Researcher: This site on a phage repressor protein from Halobacteria combines acidic side chains, hydrophobic surface and exposed backbone. How does a nanobody cover it without leaving buried polar groups unpaired?

The target is: MVKRVKWLSKIDYFIFEFFDDHDIEVSPKVLAANIGYDAGYAGKRLRALSTSGLLQQNENDLYELSDLGREFLAGDLATDEVEALDPSEQ

The starting nanobody, numbered sequentially rather than by an antibody scheme, is: ELQLVESGGGLVQAGGSLTVSCAASGFNLGLFQMGWSRQAPGKERELVAYIDFGGDTNYEDTVKGRFTISRDNAKNTLYLQMNSLKPEDTAMYYCARLSLYTRVPDYWGQGTQVTVSG

Predicted starting complex, target first:
């Protein structure tokens, strides 16, 4: 059975693939260019993922994987745990 | 460590069915595009089916209607159900994780042998 996290958007999967391939700190503009999305939209999703705790933003406005985000990529979070991270309910 | 482990291969008669499985560890299978490739003796490896993170599937023309790719994200496992098997389907079957951009495998397992006789 395929279970999908309801609050994740299509772009979020490209963002997660980027951070899986490039474990670095990145600006929204650079991230957007690498995944082929609008920088404004990518920035909105990066903020949402940071609010969820799956990413974190440093003092230079760069984004990176959090420890929780690393657990998510590794398959160590259940779907219901990720659903509970919905940034719209924070 | 990232691992893909295929199982369920074997000998089956033409017209028969077989399901092969791929257990993933070290990554969240549901976040990535996943596929099955096969390699027959003396031939190049070919992608026969893939499933994206949204559940959309695609099949090579020679297997379309006979093969079904699926996954169980709770078990972190990918499946290929093969029906109406033909001798031409004889190959080593590999589970693969695919780049979203290129569909080129960036990881695959050791494979499981499927042999169709008759």
């Amino acid at each position: 059975m395929v279970k999908r996290v309801k609050w994740l958007s299509k772009i979020d999967y490209f963002i997660f693939e980027f951070f899986d391939d490039h474990d670095i700190e990145v600006s929204p503009k650079v991230l957007a260019a690498n995944i082929g999305y609008d920088a404004g939209y990518a920035g909105k999703r990066l903020r949402a993922l940071s609010t969820s705790g799956l990413l974190q933003q440093n003092e230079n406005d760069l984004y990176e994987l959090s420890d929780l985000g690393r657990e998510f990529l590794a398959g160590d979070l259940a779907t219901d745990e990720v659903e509970a991270l919905d940034p719209s309910e924070q | 460590e990232l691992q893909l482990v295929e199982s369920g291969g074997g000998l089956v008669q033409a017209g028969g069915s077989l399901t092969v499985s791929c257990a993933a560890s070290g990554f969240n299978l549901g976040l990535f595009q996943m596929g099955w490739s096969r390699q027959a003796p003396g031939k190049e490896r070919e992608l026969v089916a893939y499933i994206d993170f949204g559940g959309d599937t695609n099949y090579e023309d020679t297997v379309k209607g006979r093969f079904t790719i699926s996954r169980d994200n709770a078990k972190n496992t990918l499946y290929l159900q093969m029906n109406s098997l033909k001798p031409e389907d004889t190959a080593m079957y590999y589970c693969a994780r695919l780049s979203l951009y290129t569909r080129v495998p960036d990881y695959w397992g050791q494979g499981t042998q499927v042999t169709v006789s008759g």

Modeller: All structures and binding changes here are computational predictions, not observations. Each mutant is compared with the parent, the best design so far.

Researcher: In the binder's CDR1 loop, Leu31 rests against target Tyr13, Phe72 and Leu73. Is binding worse or better with Leu31His?

Modeller: Worse, as predicted, with no reliable bound structure. Polar histidine probably suits this hydrophobic patch poorly.

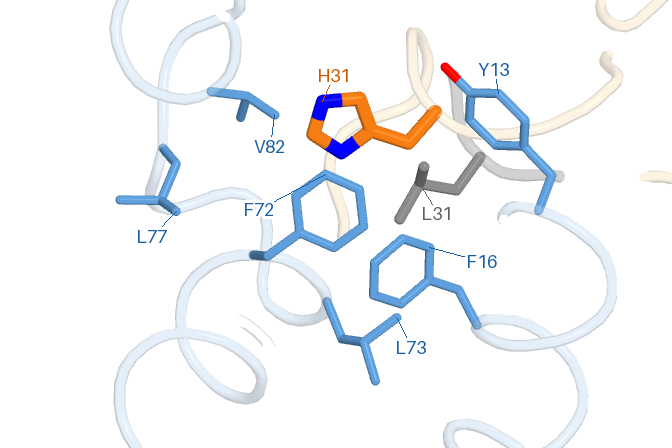
Leu31His, old side chain gray and new orange, with target residues including Tyr13, Phe72 and Leu73 in blue. These views use one predicted model apiece and draw its polar contacts as dashes; the description keeps to bonds found in a majority of the models.

Researcher: Binder Asn28 hydrogen-bonds to target Phe72's backbone, pairs backbone to backbone with Leu73 and touches Gly75. Is Asn28Ser worse at binding than the parent?

Modeller: Yes, it is predicted to be worse. Its placement is uncertain, but serine may be too short to reach the target backbone.

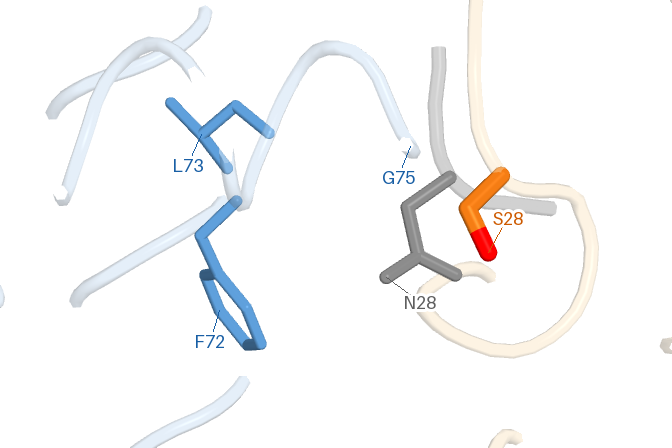
Asn28Ser beside target Phe72, Leu73 and Gly75.

Researcher: The binder's Phe53, in CDR2, lies against target Lys10 and Tyr13, while its Ser99, in CDR3, grazes target Glu17. How do Phe53Ala and Ser99Asn together change binding?

Modeller: They erode predicted binding and leave no dependable pose. Lost aromatic packing is a plausible cause, though neither substitution is isolated.

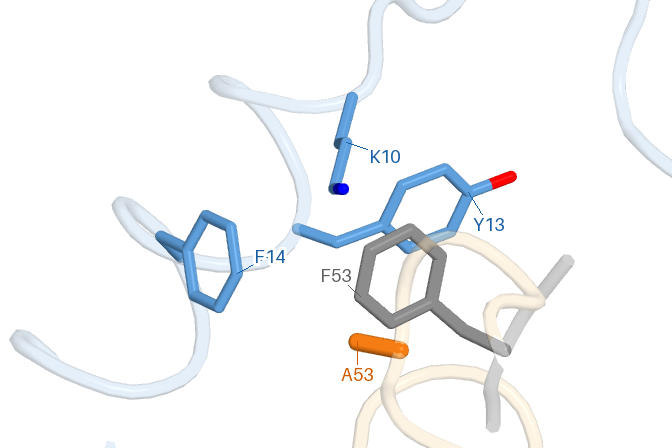
Phe53Ala beside target Lys10, Tyr13 and Phe14.

Researcher: Binder Leu100 touches target Phe14 and Glu17, hydrogen-bonding to the latter through its own backbone. Is binding worse or better with Leu100Ser plus Leu31Ala at the hydrophobic patch?

Modeller: Worse in the model, with the complex unresolved. Shrinking both leucines probably sacrifices packing, but their shares are unknown.

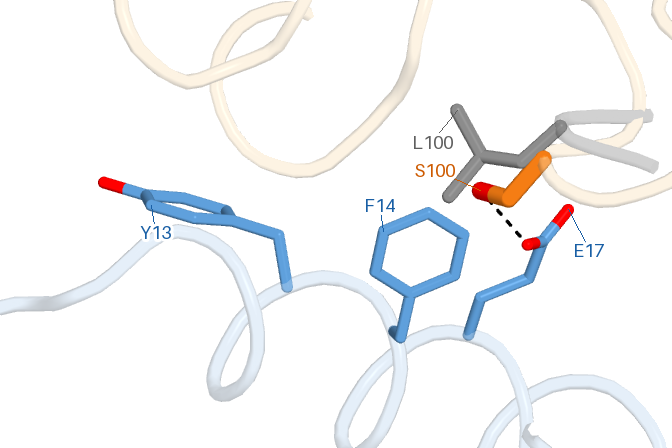
Leu100Ser beside target Tyr13, Phe14 and Glu17.

Researcher: Binder Phe27 shares a backbone hydrogen bond with target Ala74. Is Phe27Pro worse than the parent?

Modeller: Yes, weaker binding is expected. No clear pose emerges, but proline lacks an amide hydrogen and restricts the backbone, which could distort CDR1.

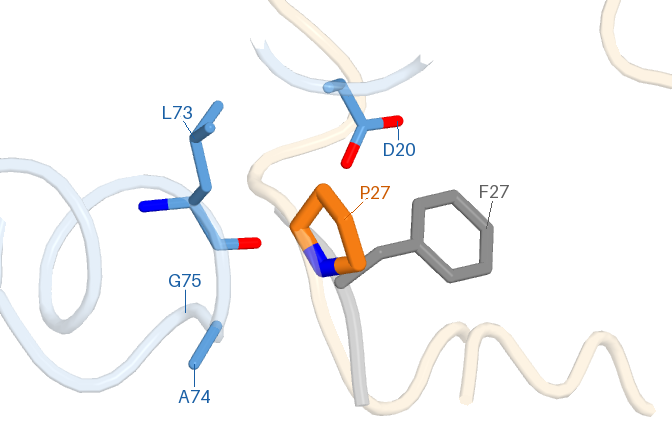
Phe27Pro near target Leu73, Ala74 and Gly75.

Researcher: Binder Tyr101 contacts target Phe14 and Ile35 and hydrogen-bonds to the backbone of Asn34 and Ile35. What does Tyr101Leu do together with Ser99Lys, beside target Glu17?

Modeller: The pair boosts predicted binding, and this mutant becomes the parent. Lys99 forms salt bridges with target Glu17 and Asp21, while Leu101 has no lasting contact. Charge pairing apparently outweighs the lost tyrosine interactions.

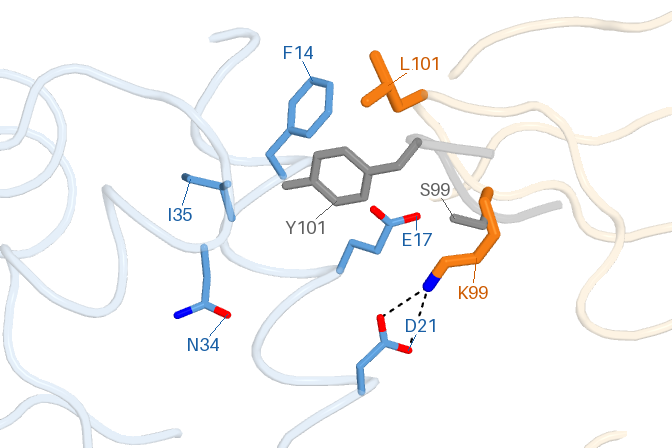
Tyr101Leu and Ser99Lys with target Phe14, Glu17, Asp21, Asn34 and Ile35.

Researcher: Is binding worse or better with Lys99His at those salt bridges and Leu31Phe at the hydrophobic patch?

Modeller: Far worse by prediction, without a trustworthy pose. Histidine is shorter and mostly neutral, and phenylalanine may crowd the patch. Either could be responsible.

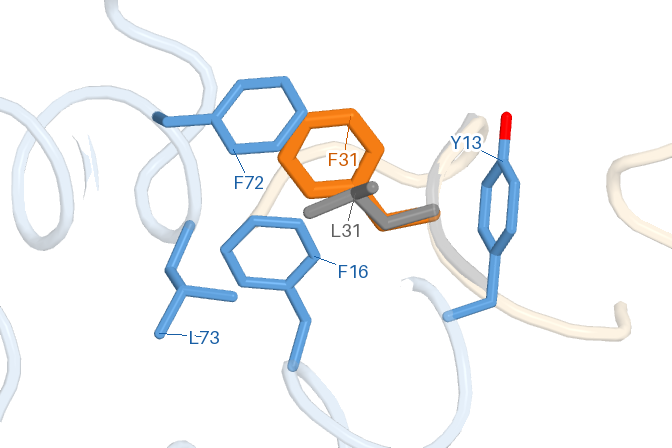
Leu31Phe laid onto the parent's pose, with target Tyr13, Phe16, Phe72 and Leu73.

Researcher: Asn28Met replaces the amide bonded to target Phe72. Is this mutant worse than the parent?

Modeller: Yes, its computed binding is worse. Methionine touches target Phe72 and Gly75, but the hydrogen bonds to Phe72 and Leu73 disappear. Packing seems a poor replacement for them.

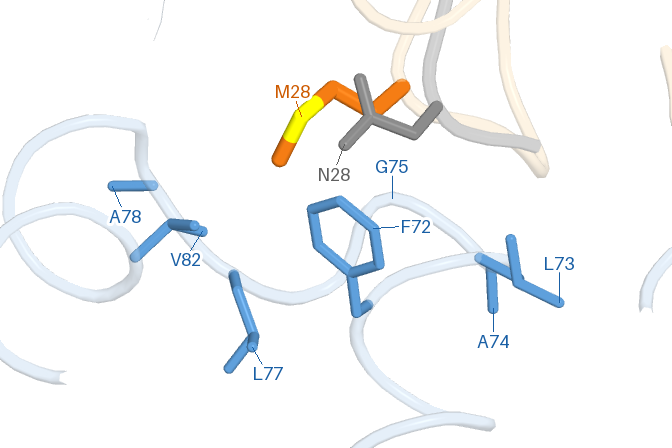
Asn28Met near target Phe72, Leu73 and Gly75.

Researcher: Binder Gln33 has no consistent target contact, and binder Gly54 only brushes target Arg4. How do Gln33Ile and Gly54Leu change binding?

Modeller: They boost modelled binding, and both pass into the parent. Leu54 settles against target Arg4, plausibly along its hydrocarbon stretch. Ile33 still has no regular partner, though it could help indirectly.

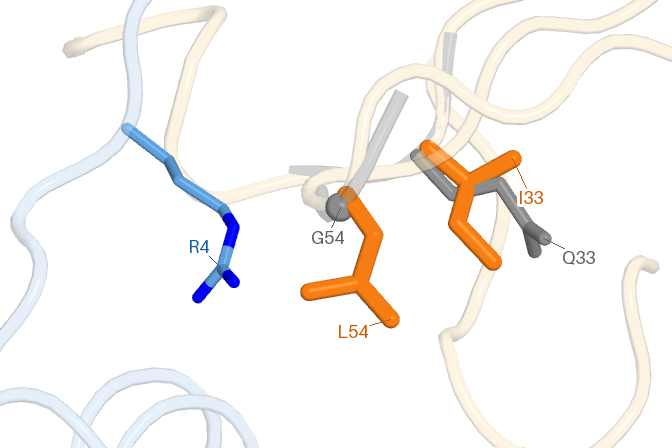
Gly54Leu and Gln33Ile with target Arg4.

Researcher: Binder Leu100 now touches target Tyr13, Phe14 and Glu17. Is binding worse or better with Leu100Val plus Leu54Asn at the target Arg4 contact?

Modeller: Far worse, the model predicts, and the arrangement is uncertain. Asparagine may forfeit nonpolar packing, or valine, which branches next to the backbone, may strain CDR3.

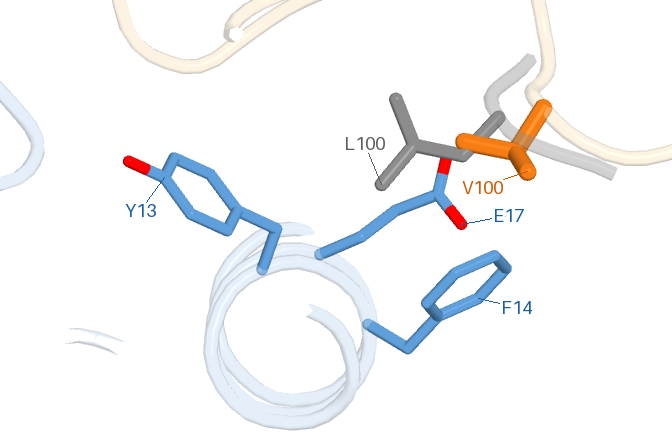
Leu100Val laid onto the parent's pose, with target Tyr13, Phe14 and Glu17.

Researcher: Leu100Tyr replaces that same leucine, while Asn28Phe replaces the amide bonded to target Phe72. Is the double mutant worse than the parent?

Modeller: Yes, far worse in predicted binding. Phe28 packs against target Phe72 and Gly75 but lacks the side-chain hydrogen bond. Tyr100 keeps its contact with target Phe14 and its backbone bond to Glu17, while binder Lys99 loses its Glu17 bridge. Both bulky rings may disrupt polar pairing.

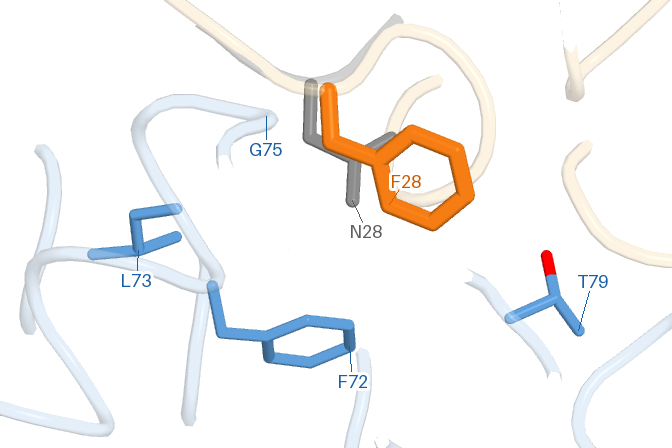
Asn28Phe near target Phe72, Leu73 and Gly75.

Researcher: The parent's Lys99 bridges target Glu17 and Asp21. What does Lys99Ser alone do?

Modeller: It erodes computed binding. Serine scarcely reaches Glu17 and the bridges vanish, suggesting that lysine's reach and charge contribute in their own right.

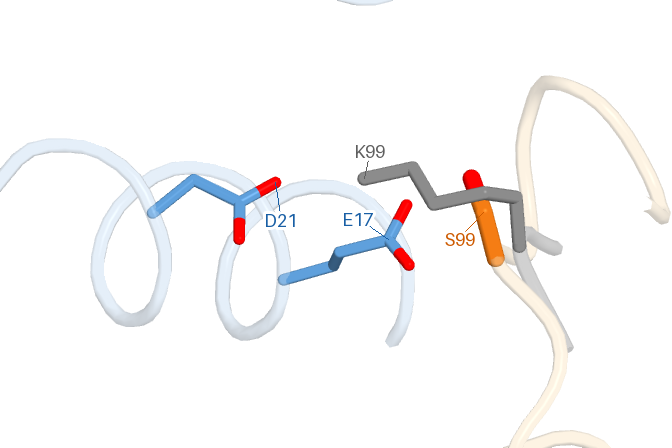
Lys99Ser with target Glu17 and Asp21.

Researcher: Is binding worse or better with Lys99Asn at those acids and Asn28Val at the target backbone around Phe72?

Modeller: It is expected to be far worse. There is no reliable structure to inspect, but asparagine has no charge and valine's side chain cannot hydrogen-bond, so both anchors probably suffer.

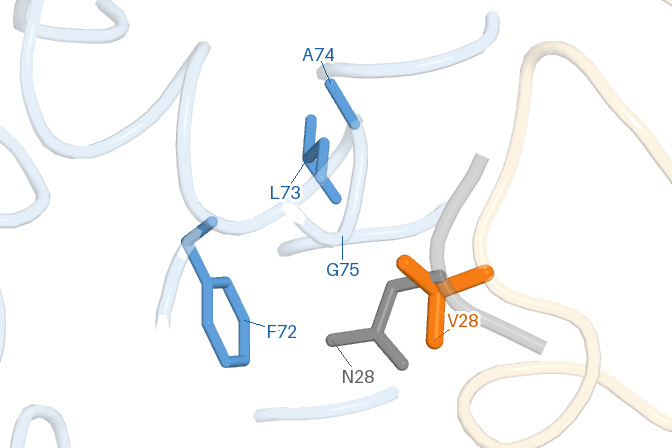
Asn28Val near target Phe72, Leu73, Ala74 and Gly75.

Researcher: Binder Leu101 just skims target Phe14. Is Leu101Gly, combined with Asn28Leu at the target Phe72 hydrogen bond, worse than the parent?

Modeller: Yes, modelled binding is far worse. Gly101 still skims Phe14. Leu28 touches target Phe72 and Gly75 without hydrogen bonds, and binder Leu31 loses target Leu73. That points toward CDR1, although glycine could also loosen CDR3.

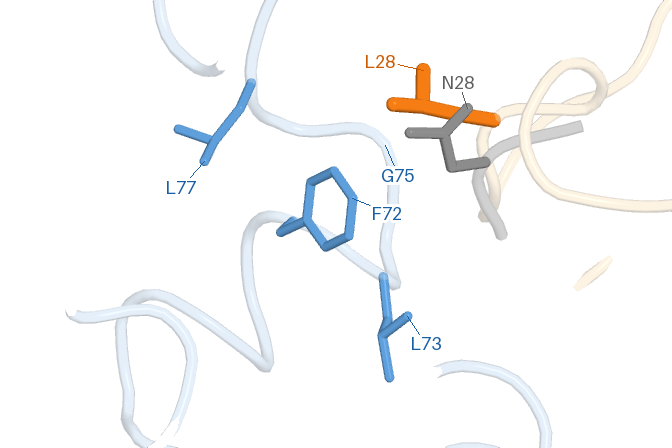
Asn28Leu near target Phe72, Leu73 and Gly75.

Researcher: How does Leu100Gly change binding, given the leucine's contacts with target Tyr13, Phe14 and Glu17?

Modeller: It boosts predicted binding and gives the new parent. Gly100 retains the backbone bond to target Glu17, and binder Phe53 gains target Phe14, although binder Lys99 loses its Glu17 bridge. Glycine may let the loops settle differently, but the contacts do not fully explain the gain.

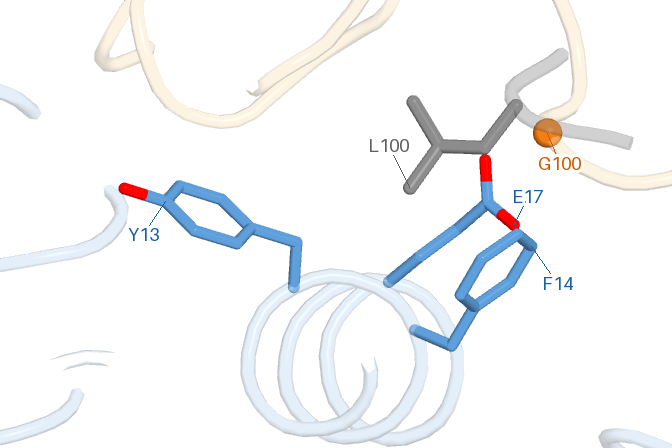
Leu100Gly with target Tyr13, Phe14 and Glu17.

Researcher: Is binding worse or better with Gly100Asn at that backbone bond, plus Asn28Lys at the bonds to target Phe72 and Leu73?

Modeller: Far worse, by prediction. Lys28 touches target Phe72 but trades those bonds for one to target Leu77's backbone. Asn100 keeps its backbone bond and adds packing against target Phe14 and Glu17. The new contacts apparently cannot compensate, though either substitution may contribute to the loss.

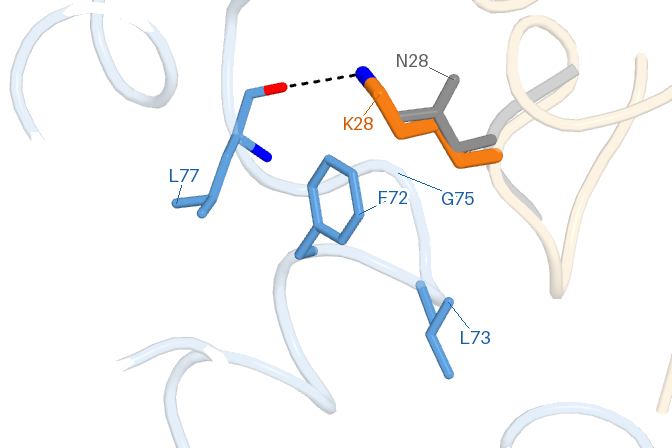
Asn28Lys near target Phe72, Leu73 and Leu77.

Researcher: Which design ranks best overall?

Modeller: The one carrying Gln33Ile, Gly54Leu, Ser99Lys, Leu100Gly and Tyr101Leu. Its predicted binding is far better than the start's, with moderate confidence in the interface.

Its sequence is: ELQLVESGGGLVQAGGSLTVSCAASGFNLGLFIMGWSRQAPGKERELVAYIDFLGDTNYEDTVKGRFTISRDNAKNTLYLQMNSLKPEDTAMYYCARLKGLTRVPDYWGQGTQVTVSG

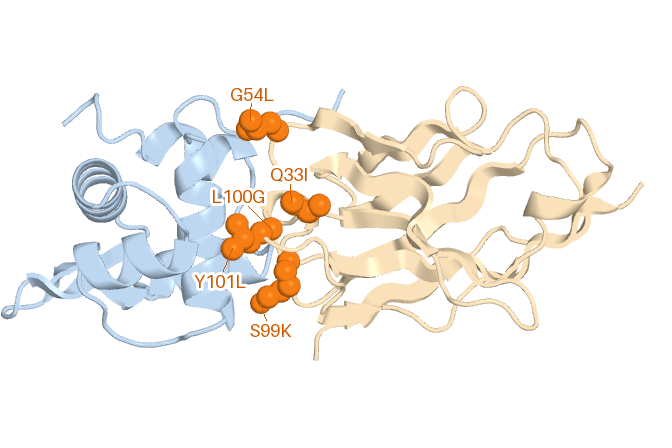
The final complex, target pale blue and binder pale orange, with side chains that differ from the start as orange spheres.

Researcher: What does this target want from a binder?

Modeller: In CDR1, the predictions favor Asn28 bonding to the target backbone at Phe72 and Leu73, and Leu31 covering the neighboring hydrophobic patch. In CDR2, they favor nonpolar side chains, with Phe53 against target Tyr13 and Phe14 and Leu54 against target Arg4 and Lys10, though that evidence comes from paired substitutions.

In CDR3, they favor positive charge facing the acids: Lys99 pairs with target Asp21, and the unvaried Arg97 with target Asp20. Glycine suits binder position 100, where the backbone supplies the bond to target Glu17.

They argue against replacing the binder's Asn28, putting histidine at 31 or proline at 27, and removing the charge at 99.